The target is a DUF5666 domain-containing protein from Pseudonocardiaceae, and the sequence used here may represent a single domain of it. The binding site spans several of its β-strands and the neighbouring loops. The binder is a nanobody (VHH) of 120 residues, with positions numbered sequentially along each chain rather than by an antibody scheme.

Target sequence: MRKLLLLVPVVLLLSGCASEWNGEVRFKVRTIGEISSGPVVALDVDGDKPSGTLEQLTSGVTKPDQLPAGVKVGDVVVCSVRQHDANGFDGGNTETAIGPCKRA

Starting nanobody sequence: QVQLQESGGGLVQPGGSLRLSCAASGFTFRKAWTSWVRQAPGEGREWVSSISRGTGLTFYAKSVKGRFTIARDNVKNTLYLLMDSLKSDDTAVYYCAKNSGNQPFKFGSWGQGTQVTVSS

Predicted complex (target, then binder):
């Protein structure tokens, strides 16, 4: 009597090396600053931080083209956030993209 | 050969603003964590801020959160620290660092530093 508890679990374990998280996150605009290539916008998570993220998400930066026109410091926006970790074996890092955003 | 060169330091009054820059070469800038660390006279080195690889998750020490902004330009291989609402306690040599590995607190390579002095 052979319990082929199946080779399927082994395949699933191997495919778990890449990870992805997506969500919409509420941010407050903290700073609109200037670097050599143009403006940059600093965002702080507004309220509860999202759960289940691949990296802790407390703040980040994005470019103005990801934001609605006329956004000012102190405004609240809701942004699409994607986190992707393509390879966790050899020191792969999570990459996080913030934007596009809309007014809250 | 990793090279990091800080600039933009100077003398500023309390409440003032300053932008530090760090030109980076000798590594794949977009794929590295990078950080600012400072050292006040007679003190040990204090972590200030880090930015993750790729796009920009940012991390700040409690003492600077809300006043400082870290940013990077992956095309120009340049790390920035935008400092606002400066206080006398912010007086230090500021160093740009390439992190070792994927952690905001482990530093592998350092620049020469740029002096920031906040005084009236």
């Amino acid at each position: 009597m052979r319990k082929l508890l199946l080779l399927v679990p082994v395949v699933l374990l191997l495919s778990g090396c890449a990870s992805e998280w997506n969500g919409e996150v509420r941010f407050k605009v903290r700073t609109i600053g200037e670097i050599s290539s143009g403006p940059v916008v600093a965002l702080d998570v507004d309220g509860d931080k999202p759960s289940g993220t691949l990296e802790q998400l407390t703040s980040g930066v994005t470019k103005p083209d990801q934001l609605p026109a006329g956004v000012k410091v102190g405004d609240v926006v809701v942004c699409s956030v994607r986190q992707h970790d393509a390879n966790g074996f050899d020191g792969g890092n999570t990459e996080t993209a913030i934007g596009p955003c809309k007014r809250a | 050969q990793v090279q990091l060169q800080e600039s933009g330091g100077g003398l500023v009054q309390p409440g003032g603003s300053l932008r530090l820059s760090c030109a980076a070469s000798g590594f794949t800038f977009r794929k590295a964590w990078t950080s600012w660390v400072r050292q006040a006279p007679g003190e040990g080195r204090e972590w200030v801020s880090s930015i993750s690889r790729g796009t920009g998750l940012t991390f700040y020490a409690k003492s600077v959160k809300g006043r400082f902004t870290i940013a990077r330009d992956n095309v120009k291989n340049t790390l920035y620290l935008l400092m606002d609402s400066l206080k006398s306690d912010d007086t230090a040599v500021y160093y740009c660092a390439k992190n070792s590995g994927n952690q905001p607190f482990k530093f592998g390579s350092w620049g020469q530093g740029t002096q920031v002095t906040v005084s009236s």

All structures and effects on binding described here are computed predictions, and none has been measured.

In the starting model, CDR2 lies along the target strand running from Ser59 to Val61, to which binder Gly56 and Thr58 are joined by main-chain hydrogen bonds. Binder Arg53 in CDR2 and Asn102 in CDR3 meet the target loop around Asn93, while the framework covers part of the target between Arg30 and Val40. Each step edits the parent sequence, meaning the best nanobody so far, and is judged against it.

In this model, the first step, Asn102Asp, appears to leave the binder far worse at binding the target. The original CDR3 asparagine rests against target Asn93 and hydrogen-bonds to it and to the backbone of target Gly92, whereas the variant cannot be placed with confidence. Aspartate has nearly the same shape but is charged and lacks a side-chain hydrogen-bond donor, and either difference could disturb the fit to this loop.

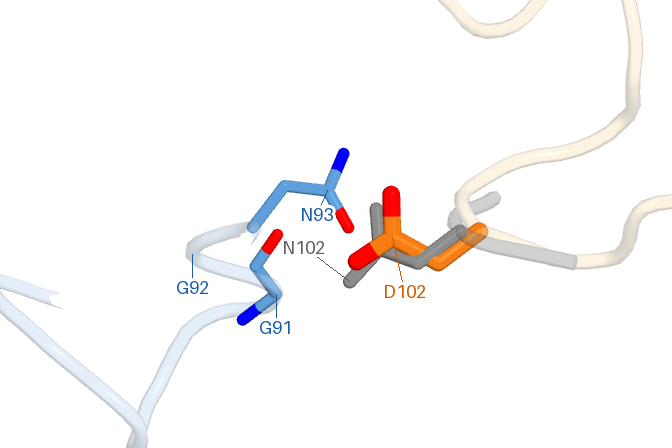
Asn102Asp, overlaid on the parent pose near target Gly91, Gly92 and Asn93, with the old side chain in gray, the new one in orange and target residues in blue. Throughout, dashed lines are the polar contacts of just the one model drawn; the text counts only contacts that most of the models share.

If Arg30Lys+Gly56Phe is tested, it is predicted to come out behind the parent sequence. Binder Arg30 in CDR1 only grazes target Glu95, and lysine finds no consistent partner. Binder Phe56 retains the main-chain bond to target Val61 and adds packing there, while binder Thr55 settles against target Glu95 and Thr96. Binder Arg53, however, loses its contact with target Asn93. The ring may shift CDR2 unfavourably, although the effects of the two edits cannot be separated.

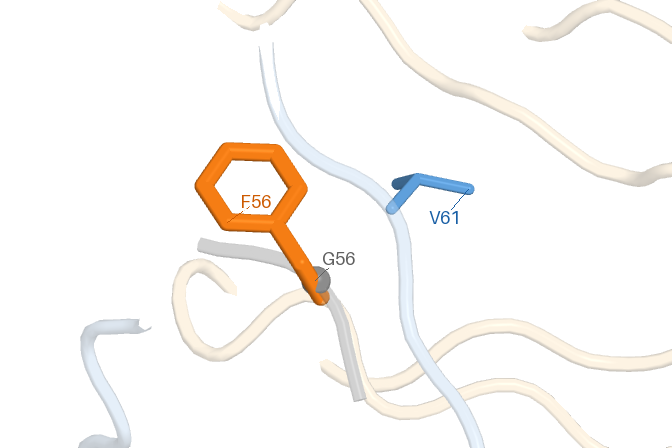
Gly56Phe beside target Val61.

It would seem that Thr58Ser leaves predicted affinity for the target lower. Binder Thr58 hydrogen-bonds to target Ser59 and Gly60 and fits against Gly60 and Val61, but no reliable arrangement emerges with serine. Because serine keeps the hydroxyl and lacks only a methyl group, that methyl probably supplies packing or holds the hydroxyl in a useful orientation.

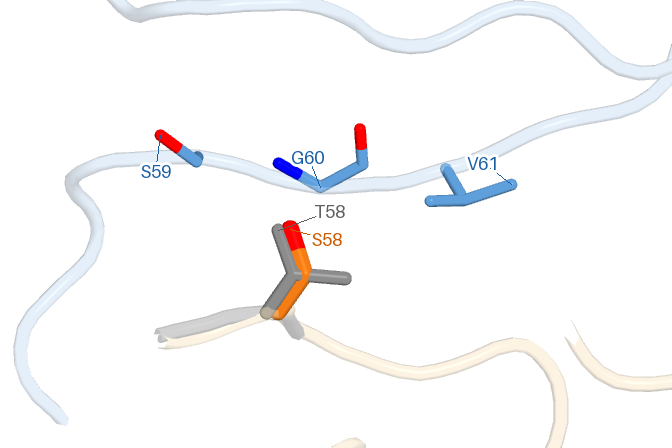
Thr58Ser with target Ser59, Gly60 and Val61.

Gly56Phe+Asn102Pro in the binder is expected to lower affinity for the target. In the parent, these positions bond to target Val61 and to the target's Gly92–Asn93 loop, respectively; the variant's contacts are uncertain. Proline removes the side-chain amide and constrains CDR3, while phenylalanine adds bulk to CDR2. Either could contribute, as neither is tried alone.

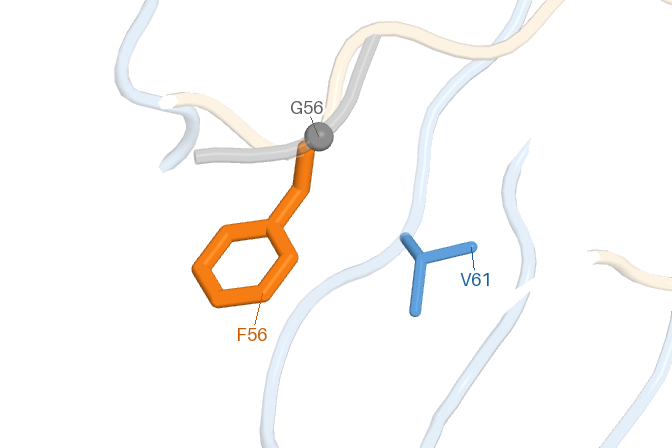
Gly56Phe and the target residue Val61.

In this model, Ser52Thr+Arg53Asn appears to make the nanobody a poorer binder. In CDR2, Ser52 lightly brushes target Glu55 and Arg53 lies against target Asn93, while the edited nanobody has no dependable placement. Asparagine gives up the reach and positive charge of arginine, which may matter here, but the added branch at binder position 52 could also be responsible.

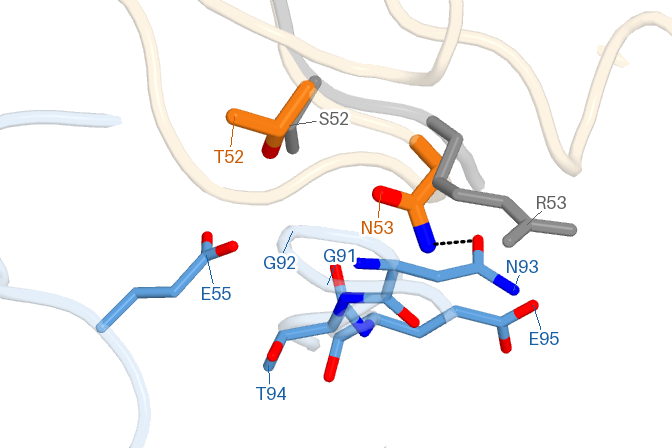
Ser52Thr+Arg53Asn with target Glu55 and Gly91 through Glu95.

Put to the test, Arg53Asp+Asn102Leu is expected to fall far behind the parent sequence. Both binder residues that hold target Asn93 are replaced, and the resulting complex is too uncertain to interpret. Plausibly, aspartate is repelled by nearby target Glu95, while leucine cannot reproduce the hydrogen bonds of asparagine.

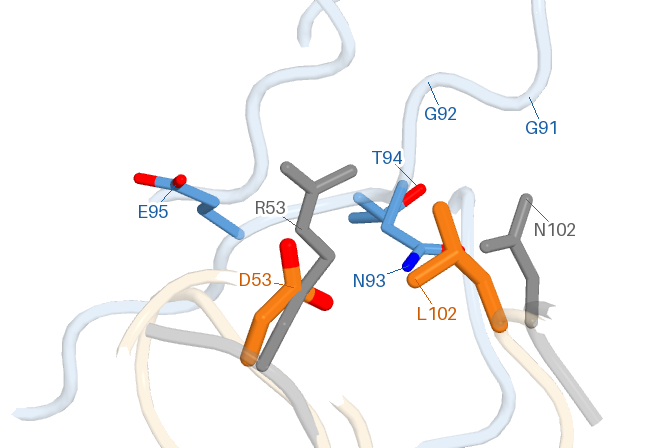
Arg53Asp+Asn102Leu, overlaid on the parent pose beside target Gly91 through Glu95.

Thr58Gln would seem to leave computed affinity much lower. The close fit of threonine against target Ser59, Gly60 and Val61 gives way to a complex with no well-defined geometry. Glutamine can form hydrogen bonds, but it is longer and more flexible. Together with the serine result, this suggests that the position depends on the compact, branched shape of threonine as well as its polarity.

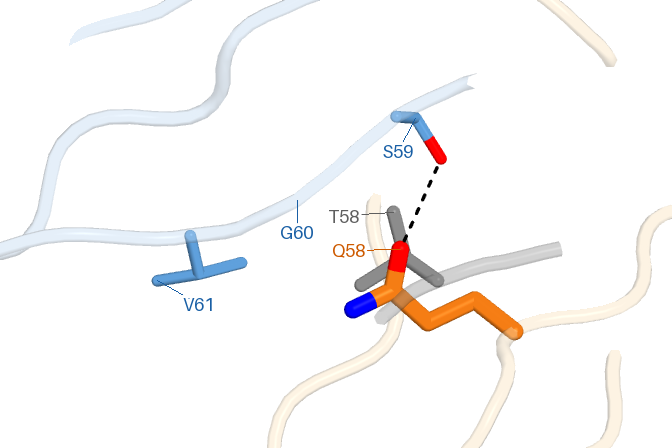
Thr58Gln beside target Ser59, Gly60 and Val61.

Arg53Tyr+Asn102His is expected to reduce affinity for the target. Rings replace the two binder side chains that meet target Asn93, and the model cannot settle on how the variant docks. Both rings carry polar groups, so hydrogen-bonding capacity alone is probably insufficient at this loop. The starting design remains the parent sequence.

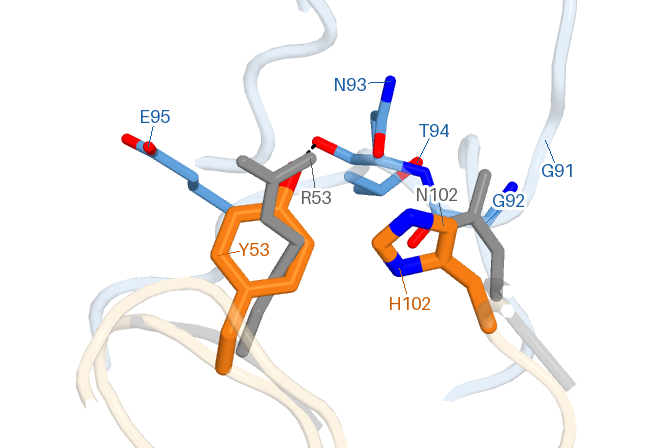
Arg53Tyr+Asn102His with target Gly91 through Glu95.

In this model, Trp33Asn+Gln103Arg appears to leave the binder better at binding the target. Binder Trp33 in CDR1 had rested against target Glu55, and asparagine gives up that contact; at CDR3 position 103, neither residue engages the target consistently at this stage. The visible gain is at binder Arg53, which now lies against target Glu95 and forms a salt bridge with it. Removing the bulky indole may let the loops settle differently, and added positive charge may suit a site bearing these glutamates, but neither edit can be credited individually. Both are carried forward.

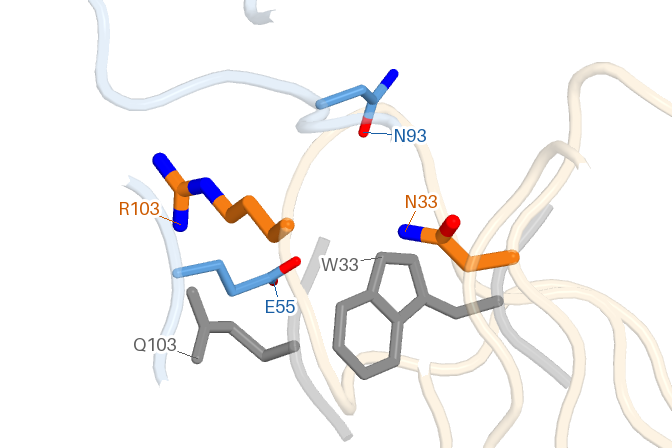
Trp33Asn+Gln103Arg with target Glu55 and Asn93.

If Arg53Asn+Leu57Gln is tested, the prediction is that it trails the new parent sequence by a wide margin. Binder Asn53 still meets target Asn93 but loses the packing and salt bridge with target Glu95. Binder Gln57 stays against target Leu57 and Thr96, loses contact with target Glu55, and adds hydrogen bonds to target Gln83 and the backbone of target Gln56. Framework Tyr60 also gains packing against target Arg30. These additions apparently fail to repay the loss of the charge pair, the cost of burying an amide in place of leucine, or both.

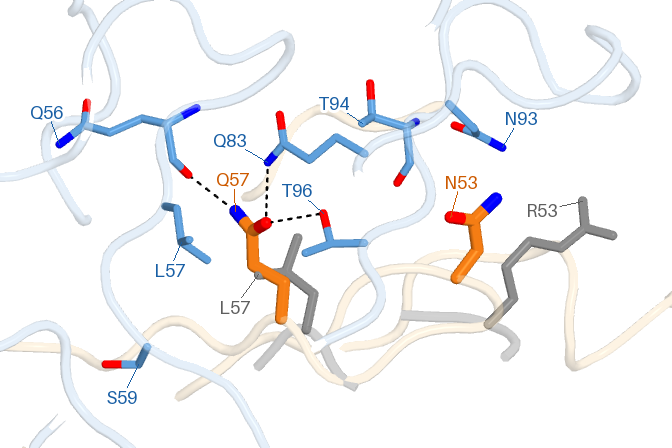
Arg53Asn+Leu57Gln among target Gln56, Leu57, Gln83, Asn93 and Thr96.

It would seem that Gly56Gln+Phe107Leu leaves modelled affinity higher. Binder Gln56 preserves the main-chain bond to target Val61 and reaches further across the target, hydrogen-bonding to Thr62 and the backbones of Val61 and Ile98 while resting against Ala97. Binder Thr55 loses its bond to the backbone of target Thr96. An amide can satisfy exposed backbone groups in a way that glycine and phenylalanine cannot, which offers a plausible explanation. CDR3 position 107 has no persistent target contact before or after, although an indirect contribution remains possible. Both edits enter the parent sequence.

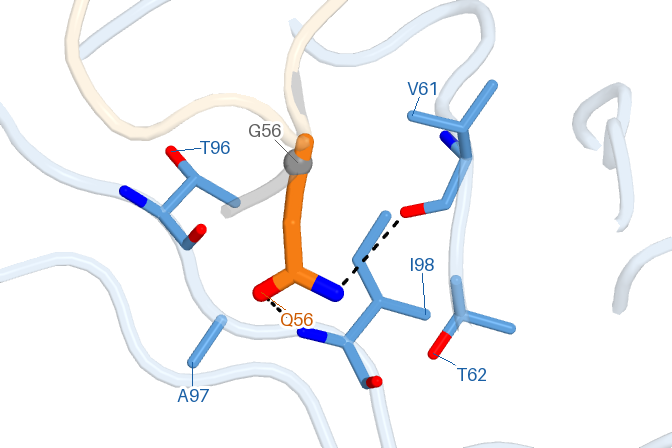
Gly56Gln with target Val61, Thr62, Thr96, Ala97 and Ile98.

Thr55Ser in the binder is expected to raise affinity for the target. This CDR2 residue makes only marginal contact with target Val61, whether it is threonine or serine, so the contacts do not explain the gain. The edit is retained.

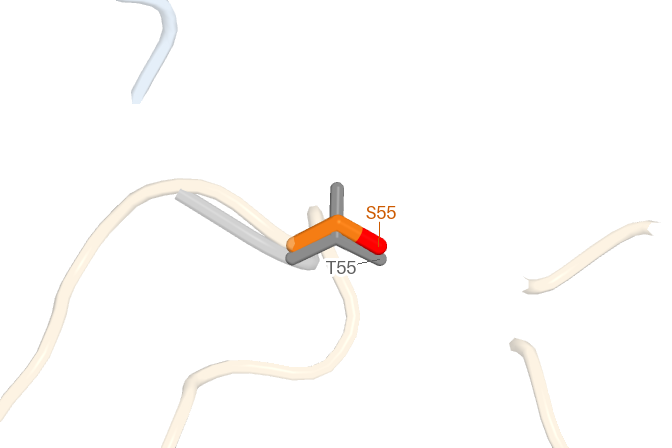
Thr55Ser, with no target residue close enough to be drawn.

In this model, Leu57Phe+Arg103Lys appears to weaken binding greatly. In the current parent, binder Leu57 sits against target Glu55, Leu57 and Thr96, and binder Arg103 now forms a salt bridge with target Glu55. The variant yields no trustworthy pose. A rigid ring may fit poorly in the space leucine occupies, while lysine preserves the charge of arginine but not its hydrogen-bonding geometry.

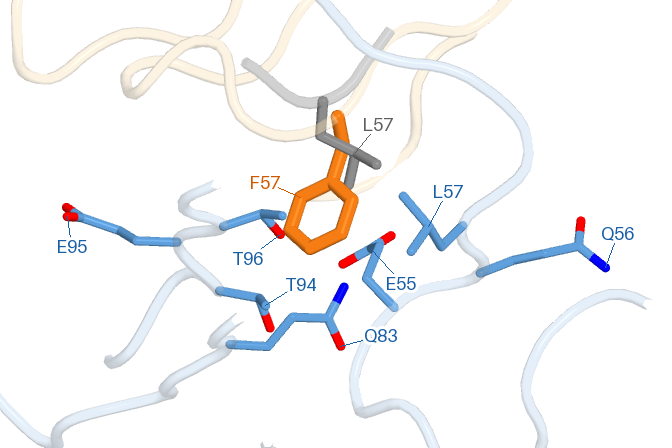
Leu57Phe, overlaid on the parent pose near target Glu55, Leu57, Gln83 and Thr96.

On testing, Thr58Tyr+Phe59Pro is predicted to land far behind the parent sequence. Binder Thr58 pairs with the target strand at Ser59 and Gly60, and binder Phe59 leans against target Glu55; after the edits, the docking is unresolved. Tyrosine is probably too large for a position that also disfavours serine and glutamine, and an adjacent proline could distort the CDR2 backbone needed for pairing.

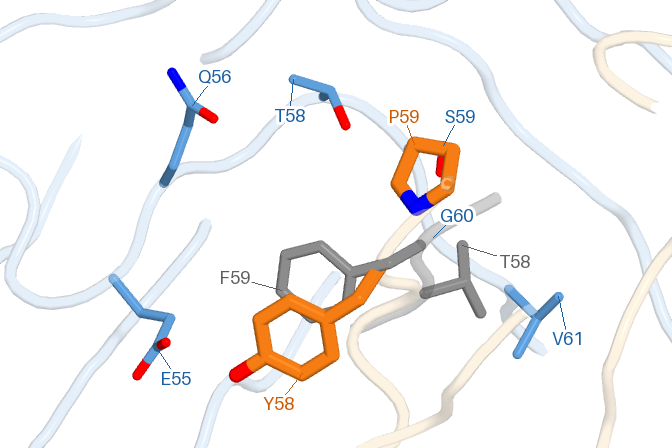
Thr58Tyr+Phe59Pro, overlaid on the parent pose beside target Glu55, Ser59, Gly60 and Val61.

Asn33Tyr+Leu57Phe would seem to leave predicted affinity far lower. Binder Asn33 only skims target Asn93, whereas binder Leu57 is seated against target Glu55, Leu57 and Thr96. No contacts can be assigned reliably to their replacements. Crowding at position 57 is again a candidate cause, as is the return of a large aromatic side chain to CDR1.

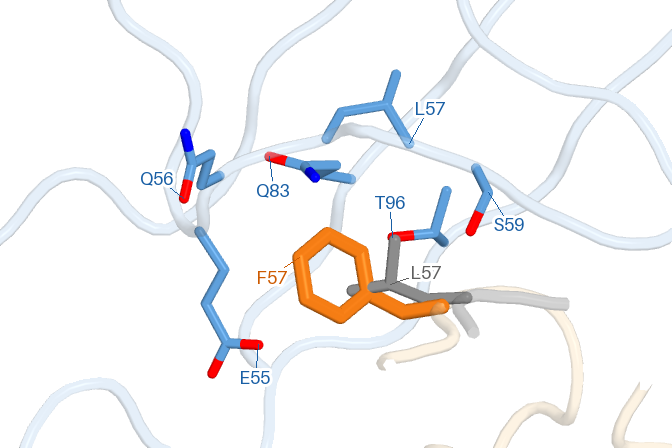
Leu57Phe among target Glu55, Gln56, Leu57, Ser59, Gln83 and Thr96.

Leu57Phe+Asn102Gly is expected to lower affinity sharply. Besides replacing the same leucine, this step removes the CDR3 side chain that lies against target Asn93, and the nanobody's position becomes uncertain. Glycine may also loosen the loop. Phenylalanine at binder position 57 accompanies a large predicted loss with each of its partner edits, which casts suspicion on it without isolating its effect.

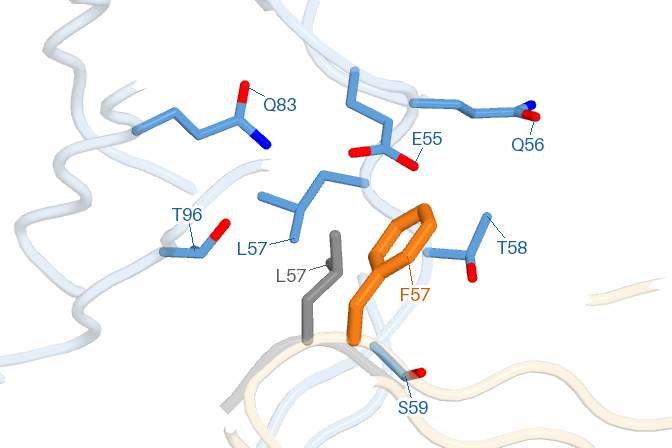
Leu57Phe with target Glu55 through Ser59, Gln83 and Thr96.

In this model, Gln56Asn+Pro104Arg appears to leave the binder no better or worse at binding the target. Binder Asn56 keeps the bonds to the backbones of target Val61 and Ile98 and the packing against Ala97 and Ile98, but the shorter side chain loses the bond to target Thr62. In CDR3, Pro104 scarcely reaches target Glu55, whereas arginine lies against it and forms a salt bridge. The loss and gain may cancel, or both may be minor. The parent sequence is kept.

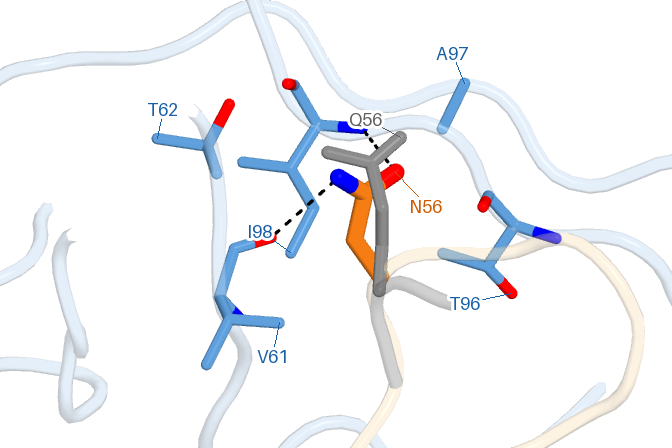
Gln56Asn with target Val61, Thr62, Thr96, Ala97 and Ile98.

The best design overall therefore carries Trp33Asn+Thr55Ser+Gly56Gln+Gln103Arg+Phe107Leu. It is predicted to bind far better than the starting nanobody, and its interface is modelled with confidence.

Final nanobody sequence: QVQLQESGGGLVQPGGSLRLSCAASGFTFRKANTSWVRQAPGEGREWVSSISRGSQLTFYAKSVKGRFTIARDNVKNTLYLLMDSLKSDDTAVYYCAKNSGNRPFKLGSWGQGTQVTVSS

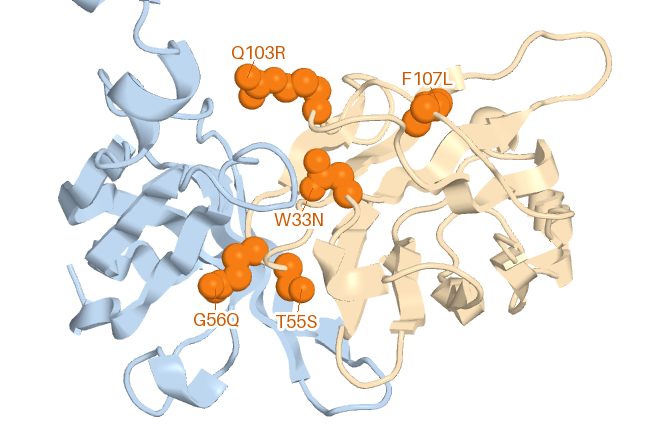
The whole final complex, with the target in pale blue, the binder in pale orange and the side chains that differ from the start as orange spheres.

The predictions favour a binder whose CDR2 pairs with the target strand from Ser59 to Val61. Threonine is preferred at binder position 58, leucine at 57, and an amide side chain at 56 that can reach the backbones of target Val61 and Ile98. Serine is favoured over threonine at binder position 55, for no evident structural reason. Around this core, binder Arg53 and Arg103 pair with target Glu95 and Glu55, respectively, and binder Asn102 rests against target Asn93. Framework Arg19, Tyr60, Phe68, Thr69, Asp73, Tyr80 and Leu82 complete the interface along target Arg30 to Ser37, although no step probes their preferences.

The same predictions argue against resizing binder Thr58 or turning binder Asn102 into an acid. With less certainty, because the edits come in pairs, they also disfavour other replacements of Asn102, removal of the positive charge at 53, phenylalanine at 56 or 57, glutamine at 57 and proline at 59. Extra contacts do not by themselves improve predicted binding, and the favoured designs keep the close fit of binder Leu57 and Thr58 while adding polar and charged interactions around it.